Engineer: A tryptophan on a target strand lies against several binder side chains in this site. The target is a DUF1579 domain-containing protein from Bacteroidota, and the minibinder has 88 residues.

Target: MALPKLGTAQINDENIRLEVLHKNVIGKEFVFGKWNDKGGTETHLMYLGSVKTEKGKTYKIMNSVWVWGLSCRATSRILIFNGKNQYLGNYGLTTDAQLPTELNNGILIFRNLDPECDKKLVSKINFKKGLPQEFFRECNNKFGDSFIFDGEN

Starting binder: MFSKEEIEKIIKLAMKALGENPSDVKSFIPTDDEDSNKIEVDLTLKDGSERLLDAAKDGDKVYISVLGNSGNPPKHLEVTKEELKKVV

The predicted pose of the binder on its target:
């Protein structure tokens, strides 16, 4: 059996996520690592803030983008942590999906930034009632992205 | 260029790198661009979940990157062309 070698050392995502949570700067993009065509991954993190649900649970929400792959792909995730900064899971797709732009008073807001989307449409997902198992971001006329929660537990 | 046999061996290595069983792969869809030294392969597992795979040939080496379940970052491997031939 051939024994493949691991590539260049990768940034530990758990550590950089905690670093961004500890900095507690809403809306600031941090970049870790550097993409390259030999397997380097570049990770972009942006903390959006926290929400306290009606049942008293606290969730912290963070955007994550990996710039990765040998053809320079981008993959997006919406990361969810509890009030103790423990990772709970994420929303994401296998393809690059547009991330939310902000969290305002417990409402996750998607402003359409892609030129093929209707910039007048704003998707608003209410997190005050708890973590939705799935939701839809409308790009235009019933087309968009479905986000499904994939939990660590 | 990657043959079907090479792609299947790359998938086995990628699934192992994710700590997953290659027999769980139900189907795969490679890219349209058969003439490049790079491919992208979308994997569908028996449970309906997906994995994203890239590979590139460069000299004697084959570089492989794979993205597994949603919370974990991509994994990267490299093997020689001879090592790839030995994958069963």
């Amino acid at each position: 059996m051939a024994l493949p070698k691991l590539g260049t050392a990768q940034i530990n995502d758990e550590n950089i996520r905690l670093e961004v949570l500890h900095k507690n700067v809403i809306g600031k993009e941090f970049v870790f690592g550097k993409w390259n065509d030999k397997g380097g991954t570049e990770t972009h993190l942006m903390y959006l803030g926290s929400v306290k649900t009606e049942k008293g649970k606290t969730y912290k929400i963070m955007n994550s983008v990996w710039v990765w792959g040998l053809s320079c792909r981008a993959t997006s995730r919406i990361l969810i942590f509890n009030g103790k900064n423990q990772y709970l899971g994420n929303y994401g797709l296998t393809t690059d999906a547009q991330l939310p732009t902000e969290l305002n008073n417990g409402i996750l807001i998607f402003r359409n930034l892609d030129p093929e989307c209707d910039k007048k449409l704003v998707s608003k997902i209410n997190f005050k009632k708890g973590l939705p198992q799935e939701f839809f971001r409308e790009c235009n006329n019933k087309f968009g992205d479905s986000f499904i929660f994939d939990g660590e537990n | 260029m990657f043959s079907k046999e090479e792609i299947e061996k790359i998938i086995k290595l990628a699934m192992k790198a994710l700590g997953e069983n290659p027999s769980d792969v139900k189907s795969f869809i490679p890219t349209d661009d058969e003439d490049s030294n790079k491919i992208e392969v979308d994997l569908t597992l028996k449970d309906g979940s997906e994995r994203l795979l890239d590979a590139a040939k460069d000299g004697d080496k084959v570089y492989i990157s794979v993205l597994g379940n949603s919370g974990n970052p991509p994994k990267h491997l490299e093997v020689t062309k001879e090592e790839l031939k030995k994958v069963v």

Analyst: Every structure and outcome here is a computed prediction, untested by experiment. That tryptophan is target W68, met by binder L52, S65, L67 and P74.

Engineer: Does the binder swap E50N lose or gain affinity against the starting design?

Analyst: Neither, as predicted. On binder strand 3, E50 rests against target T94 and hydrogen-bonds to it. The shorter asparagine makes no lasting contact, suggesting that bond contributes little.

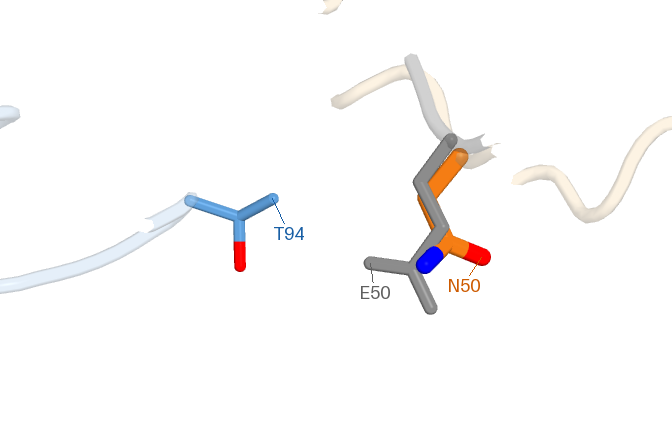
E50N beside target T94, with the old side chain gray, the new one orange and target residues blue. Here and below, any dashes link polar atoms that lie close in one sampled model; some don't hold up in repeat predictions, and the text doesn't count them.

Engineer: What does P73L do to binding?

Analyst: Negative, in the prediction. This loop proline lies against target D13 and W66. Leucine also reaches target I11 and N12, and binder H76 picks up target G40, but binder G71 loses its backbone hydrogen bond to target R17. Proline's rigidity may matter more than extra contact.

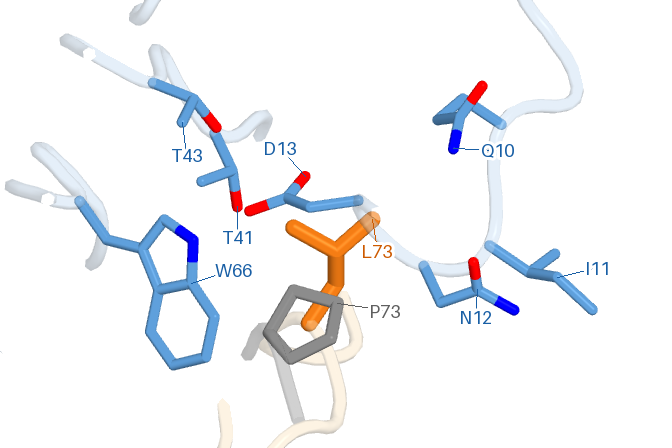
P73L with target I11, N12, D13 and W66.

Engineer: Is the L77Y candidate a better binder than the running best?

Analyst: No, they're predicted to be on par. On binder strand 5, leucine only grazes target P4, K5 and L6. The larger tyrosine settles against them, to no evident benefit.

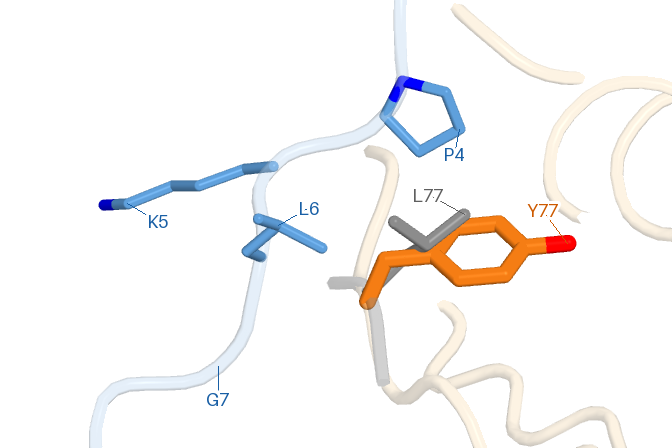
L77Y with target P4, K5 and L6.

Engineer: Does E50Q lose or gain affinity?

Analyst: No gain or loss is predicted. Glutamine keeps glutamate's length without its charge, and lets go of target T94 as asparagine does.

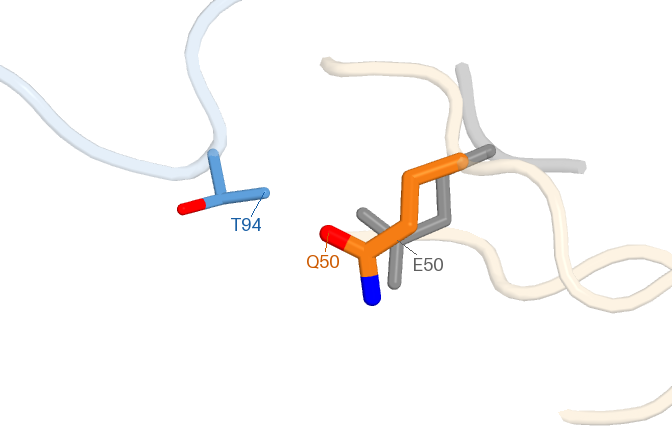
E50Q beside target T94.

Engineer: What's the effect of L67Q on binding?

Analyst: Neutral, as modelled. On binder strand 4, leucine contacts target W66, W68 and T75. Glutamine gives up W66 but hydrogen-bonds to W68 and T75. Binder D54 also loses its bonds to target S71, and binder Y63 leaves target L70, so gains and losses may cancel.

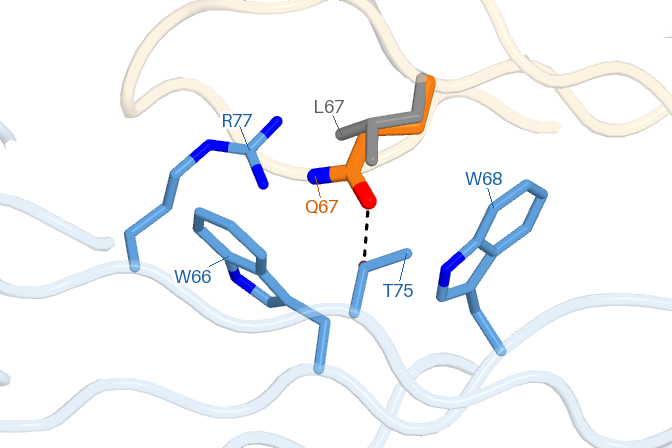
L67Q with target W66, W68 and T75.

Engineer: Does E50L make a better binder?

Analyst: No, predicted binding is comparable. Leucine touches target T94 without the hydrogen bond, so this position seems indifferent to polarity.

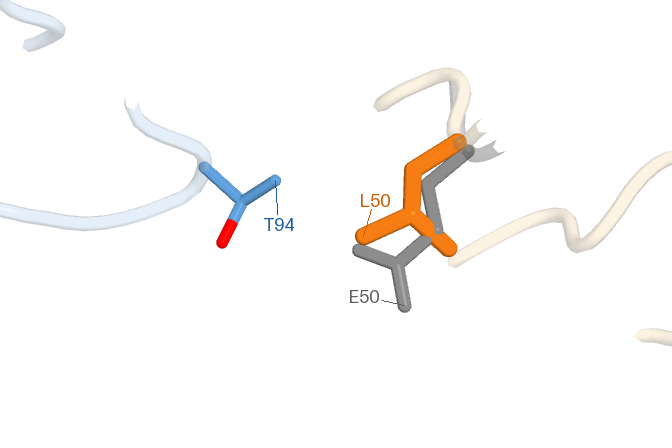
E50L beside target T94.

Engineer: Is affinity lost or gained with A55L?

Analyst: Neither, by the prediction. Both side chains at this strand 3 position merely brush target L70. The starting design remains the running best.

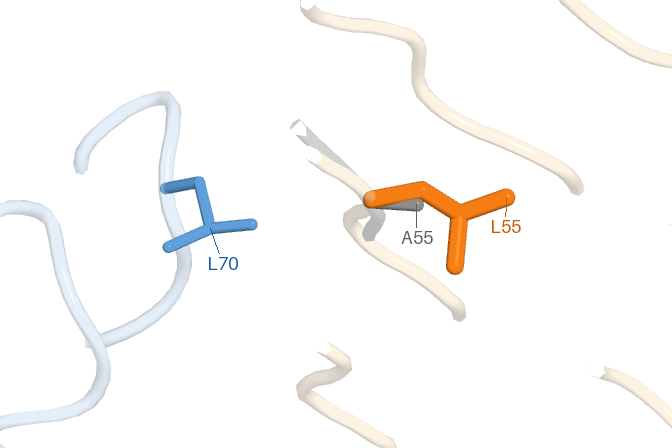
A55L beside target L70.

Engineer: How does E40S+L77I affect binding?

Analyst: Positively, as predicted, making this the running best. On binder strand 2, E40 has a salt bridge to target R73 and a hydrogen bond to target S71; the small serine simply hydrogen-bonds to R73. Isoleucine, a branched residue suited to strands, makes firmer contact with target P4. Neither swap is tried alone, so the credit can't be divided.

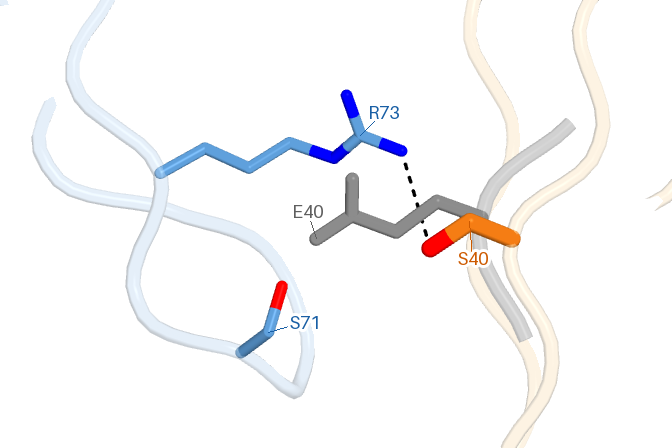
E40S with target S71 and R73.

Engineer: Is the S70G candidate better than that running best?

Analyst: Yes, it's the better predicted binder, and the swap stays. This loop position hydrogen-bonds to target R77 through its backbone either way, so contacts don't explain the gain. Glycine may ease the loop's geometry.

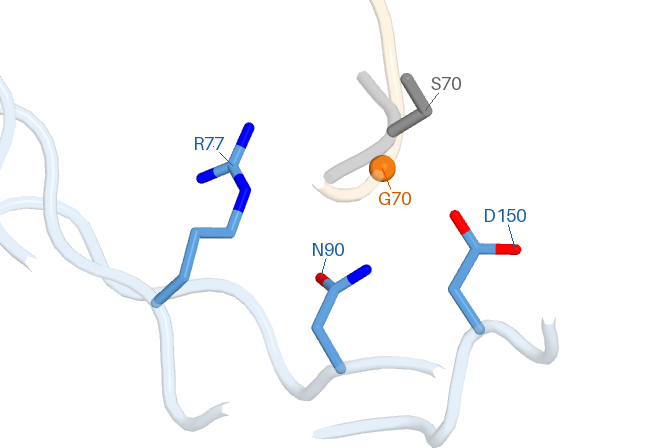
S70G with target R77, N90 and D150.

Engineer: Does Y63I+G70S lose or gain affinity?

Analyst: It loses predicted affinity, so neither swap stays. On binder strand 4, tyrosine spans target K38 and L70, while isoleucine reaches only L70. Target R73 trades its hydrogen bond with binder S40 for a salt bridge with binder D42. The restored serine keeps the backbone bond to target R77 but undoes a favorable swap, so Y63I's share is unclear.

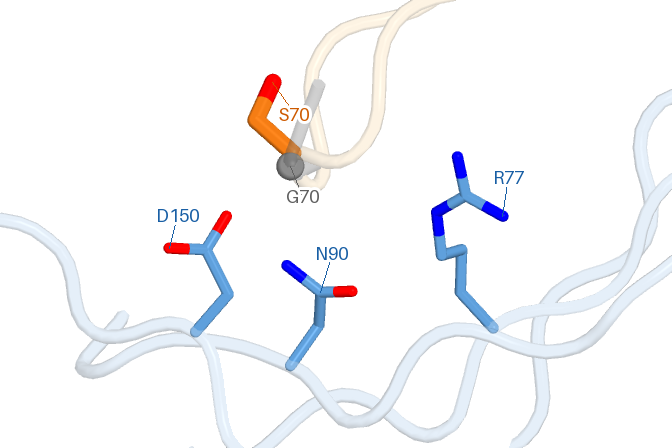
G70S with target R77, N90 and D150.

Engineer: What's the effect of the binder swap K38Y?

Analyst: Positive for predicted binding, and it joins the running best. The strand 2 lysine hydrogen-bonds to the backbone of target L70. Tyrosine instead lies against target L70 and S71 and hydrogen-bonds to target S71 and R73. A ring with a polar tip plausibly suits this mixed patch, although binder D54 loses a bond to S71.

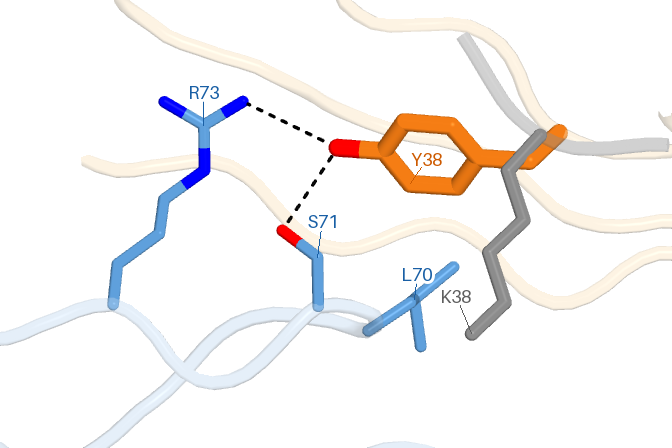
K38Y with target L70, S71 and R73.

Engineer: Is the P74Y version a better binder?

Analyst: No, it's predicted to be far poorer. This loop proline nestles against target T41, W66 and W68. With tyrosine, the binder can't be placed reliably, so its contacts are unknown. The larger ring may not fit.

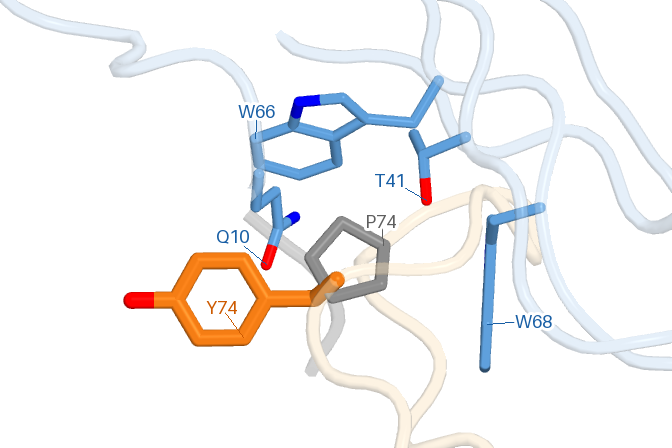
P74Y laid onto the earlier design's pose, with target T41, W66 and W68.

Engineer: Does N72H lose or gain affinity?

Analyst: Neither is expected. The loop asparagine skims target W66, and histidine adds only a glancing contact with target E152.

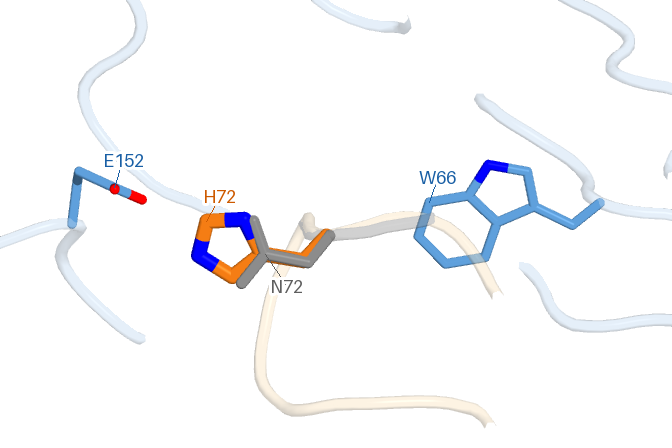
N72H with target W66 and E152.

Engineer: What does P73R+H76M do to binding?

Analyst: Negative, and the predicted loss is large. Arginine keeps proline's packing, adding a salt bridge to target D13 and hydrogen bonds to D13 and target T43. On binder strand 5, methionine still touches target G39, but histidine's bond to that backbone goes, along with the backbone pairing to target G7. Binder Y38 also loses its bond to target R73. A looser loop, disrupted pairing or both could be responsible.

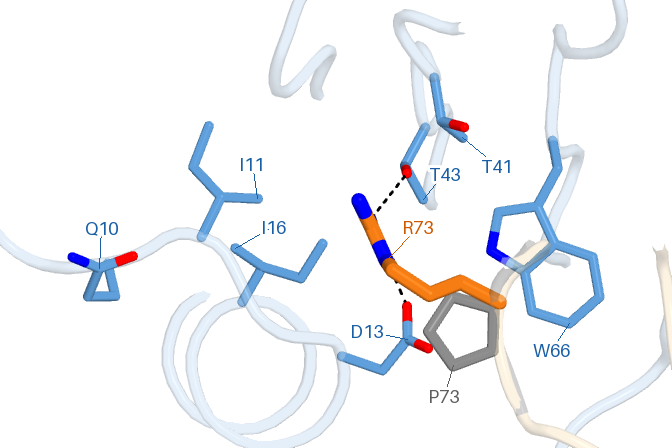
P73R with target D13, T43 and W66.

Engineer: Is E83K a better binder than the running best?

Analyst: No, they're level in the prediction. On binder helix 2, glutamate hardly reaches target A2 and L3, and lysine only grazes A2, so charge probably matters little here.

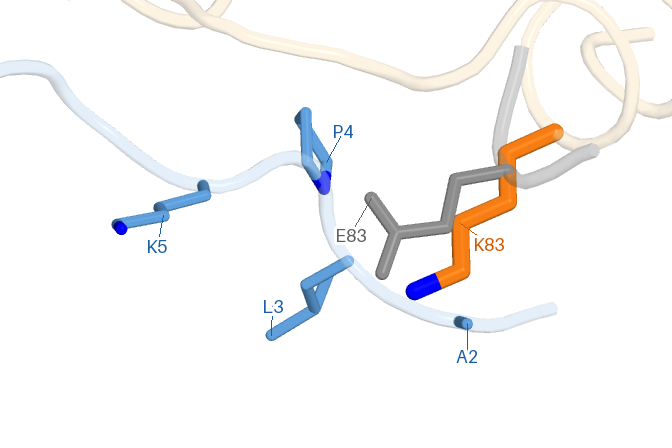
E83K with target A2 and L3.

Engineer: Which design is best overall?

Analyst: The one carrying K38Y+E40S+S70G+L77I. It's predicted to bind far better than the start, with a confidently modelled interface.

Final binder: MFSKEEIEKIIKLAMKALGENPSDVKSFIPTDDEDSNYISVDLTLKDGSERLLDAAKDGDKVYISVLGNGGNPPKHIEVTKEELKKVV

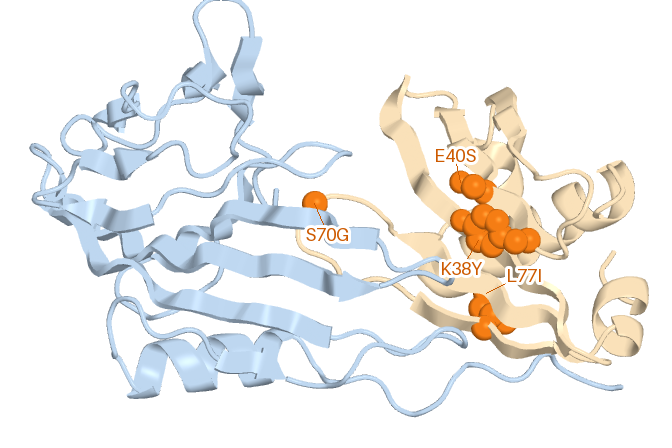
The final complex, with the target pale blue, the binder pale orange and the side chains changed by K38Y+E40S+S70G+L77I as orange spheres.

Engineer: What does this target want from a binder?

Analyst: The predictions favor compact side chains around target W66 and W68: binder P73 and P74, supported by L52, S65 and L67, where glutamine is also tolerated. At target L70, S71 and R73, they favor a hydrogen-bonding aromatic at binder position 38, with acidic binder D54 pairing with R73. Binder D58 and Y63 offer charge and packing to target K38.

Backbone contacts complete the interface. Binder H76 and E78 pair with target G7 and K5, while binder G70 and G71 bond to target R77 and R17. Glycine is favored over serine at binder position 70, and small polar S40 with branched I77 is favored as a pair.

The swaps at binder positions 50, 55, 72 and 83 make little predicted difference. The predictions argue against bulky replacements for either loop proline, especially P74Y, and against the combinations Y63I+G70S and P73R+H76M.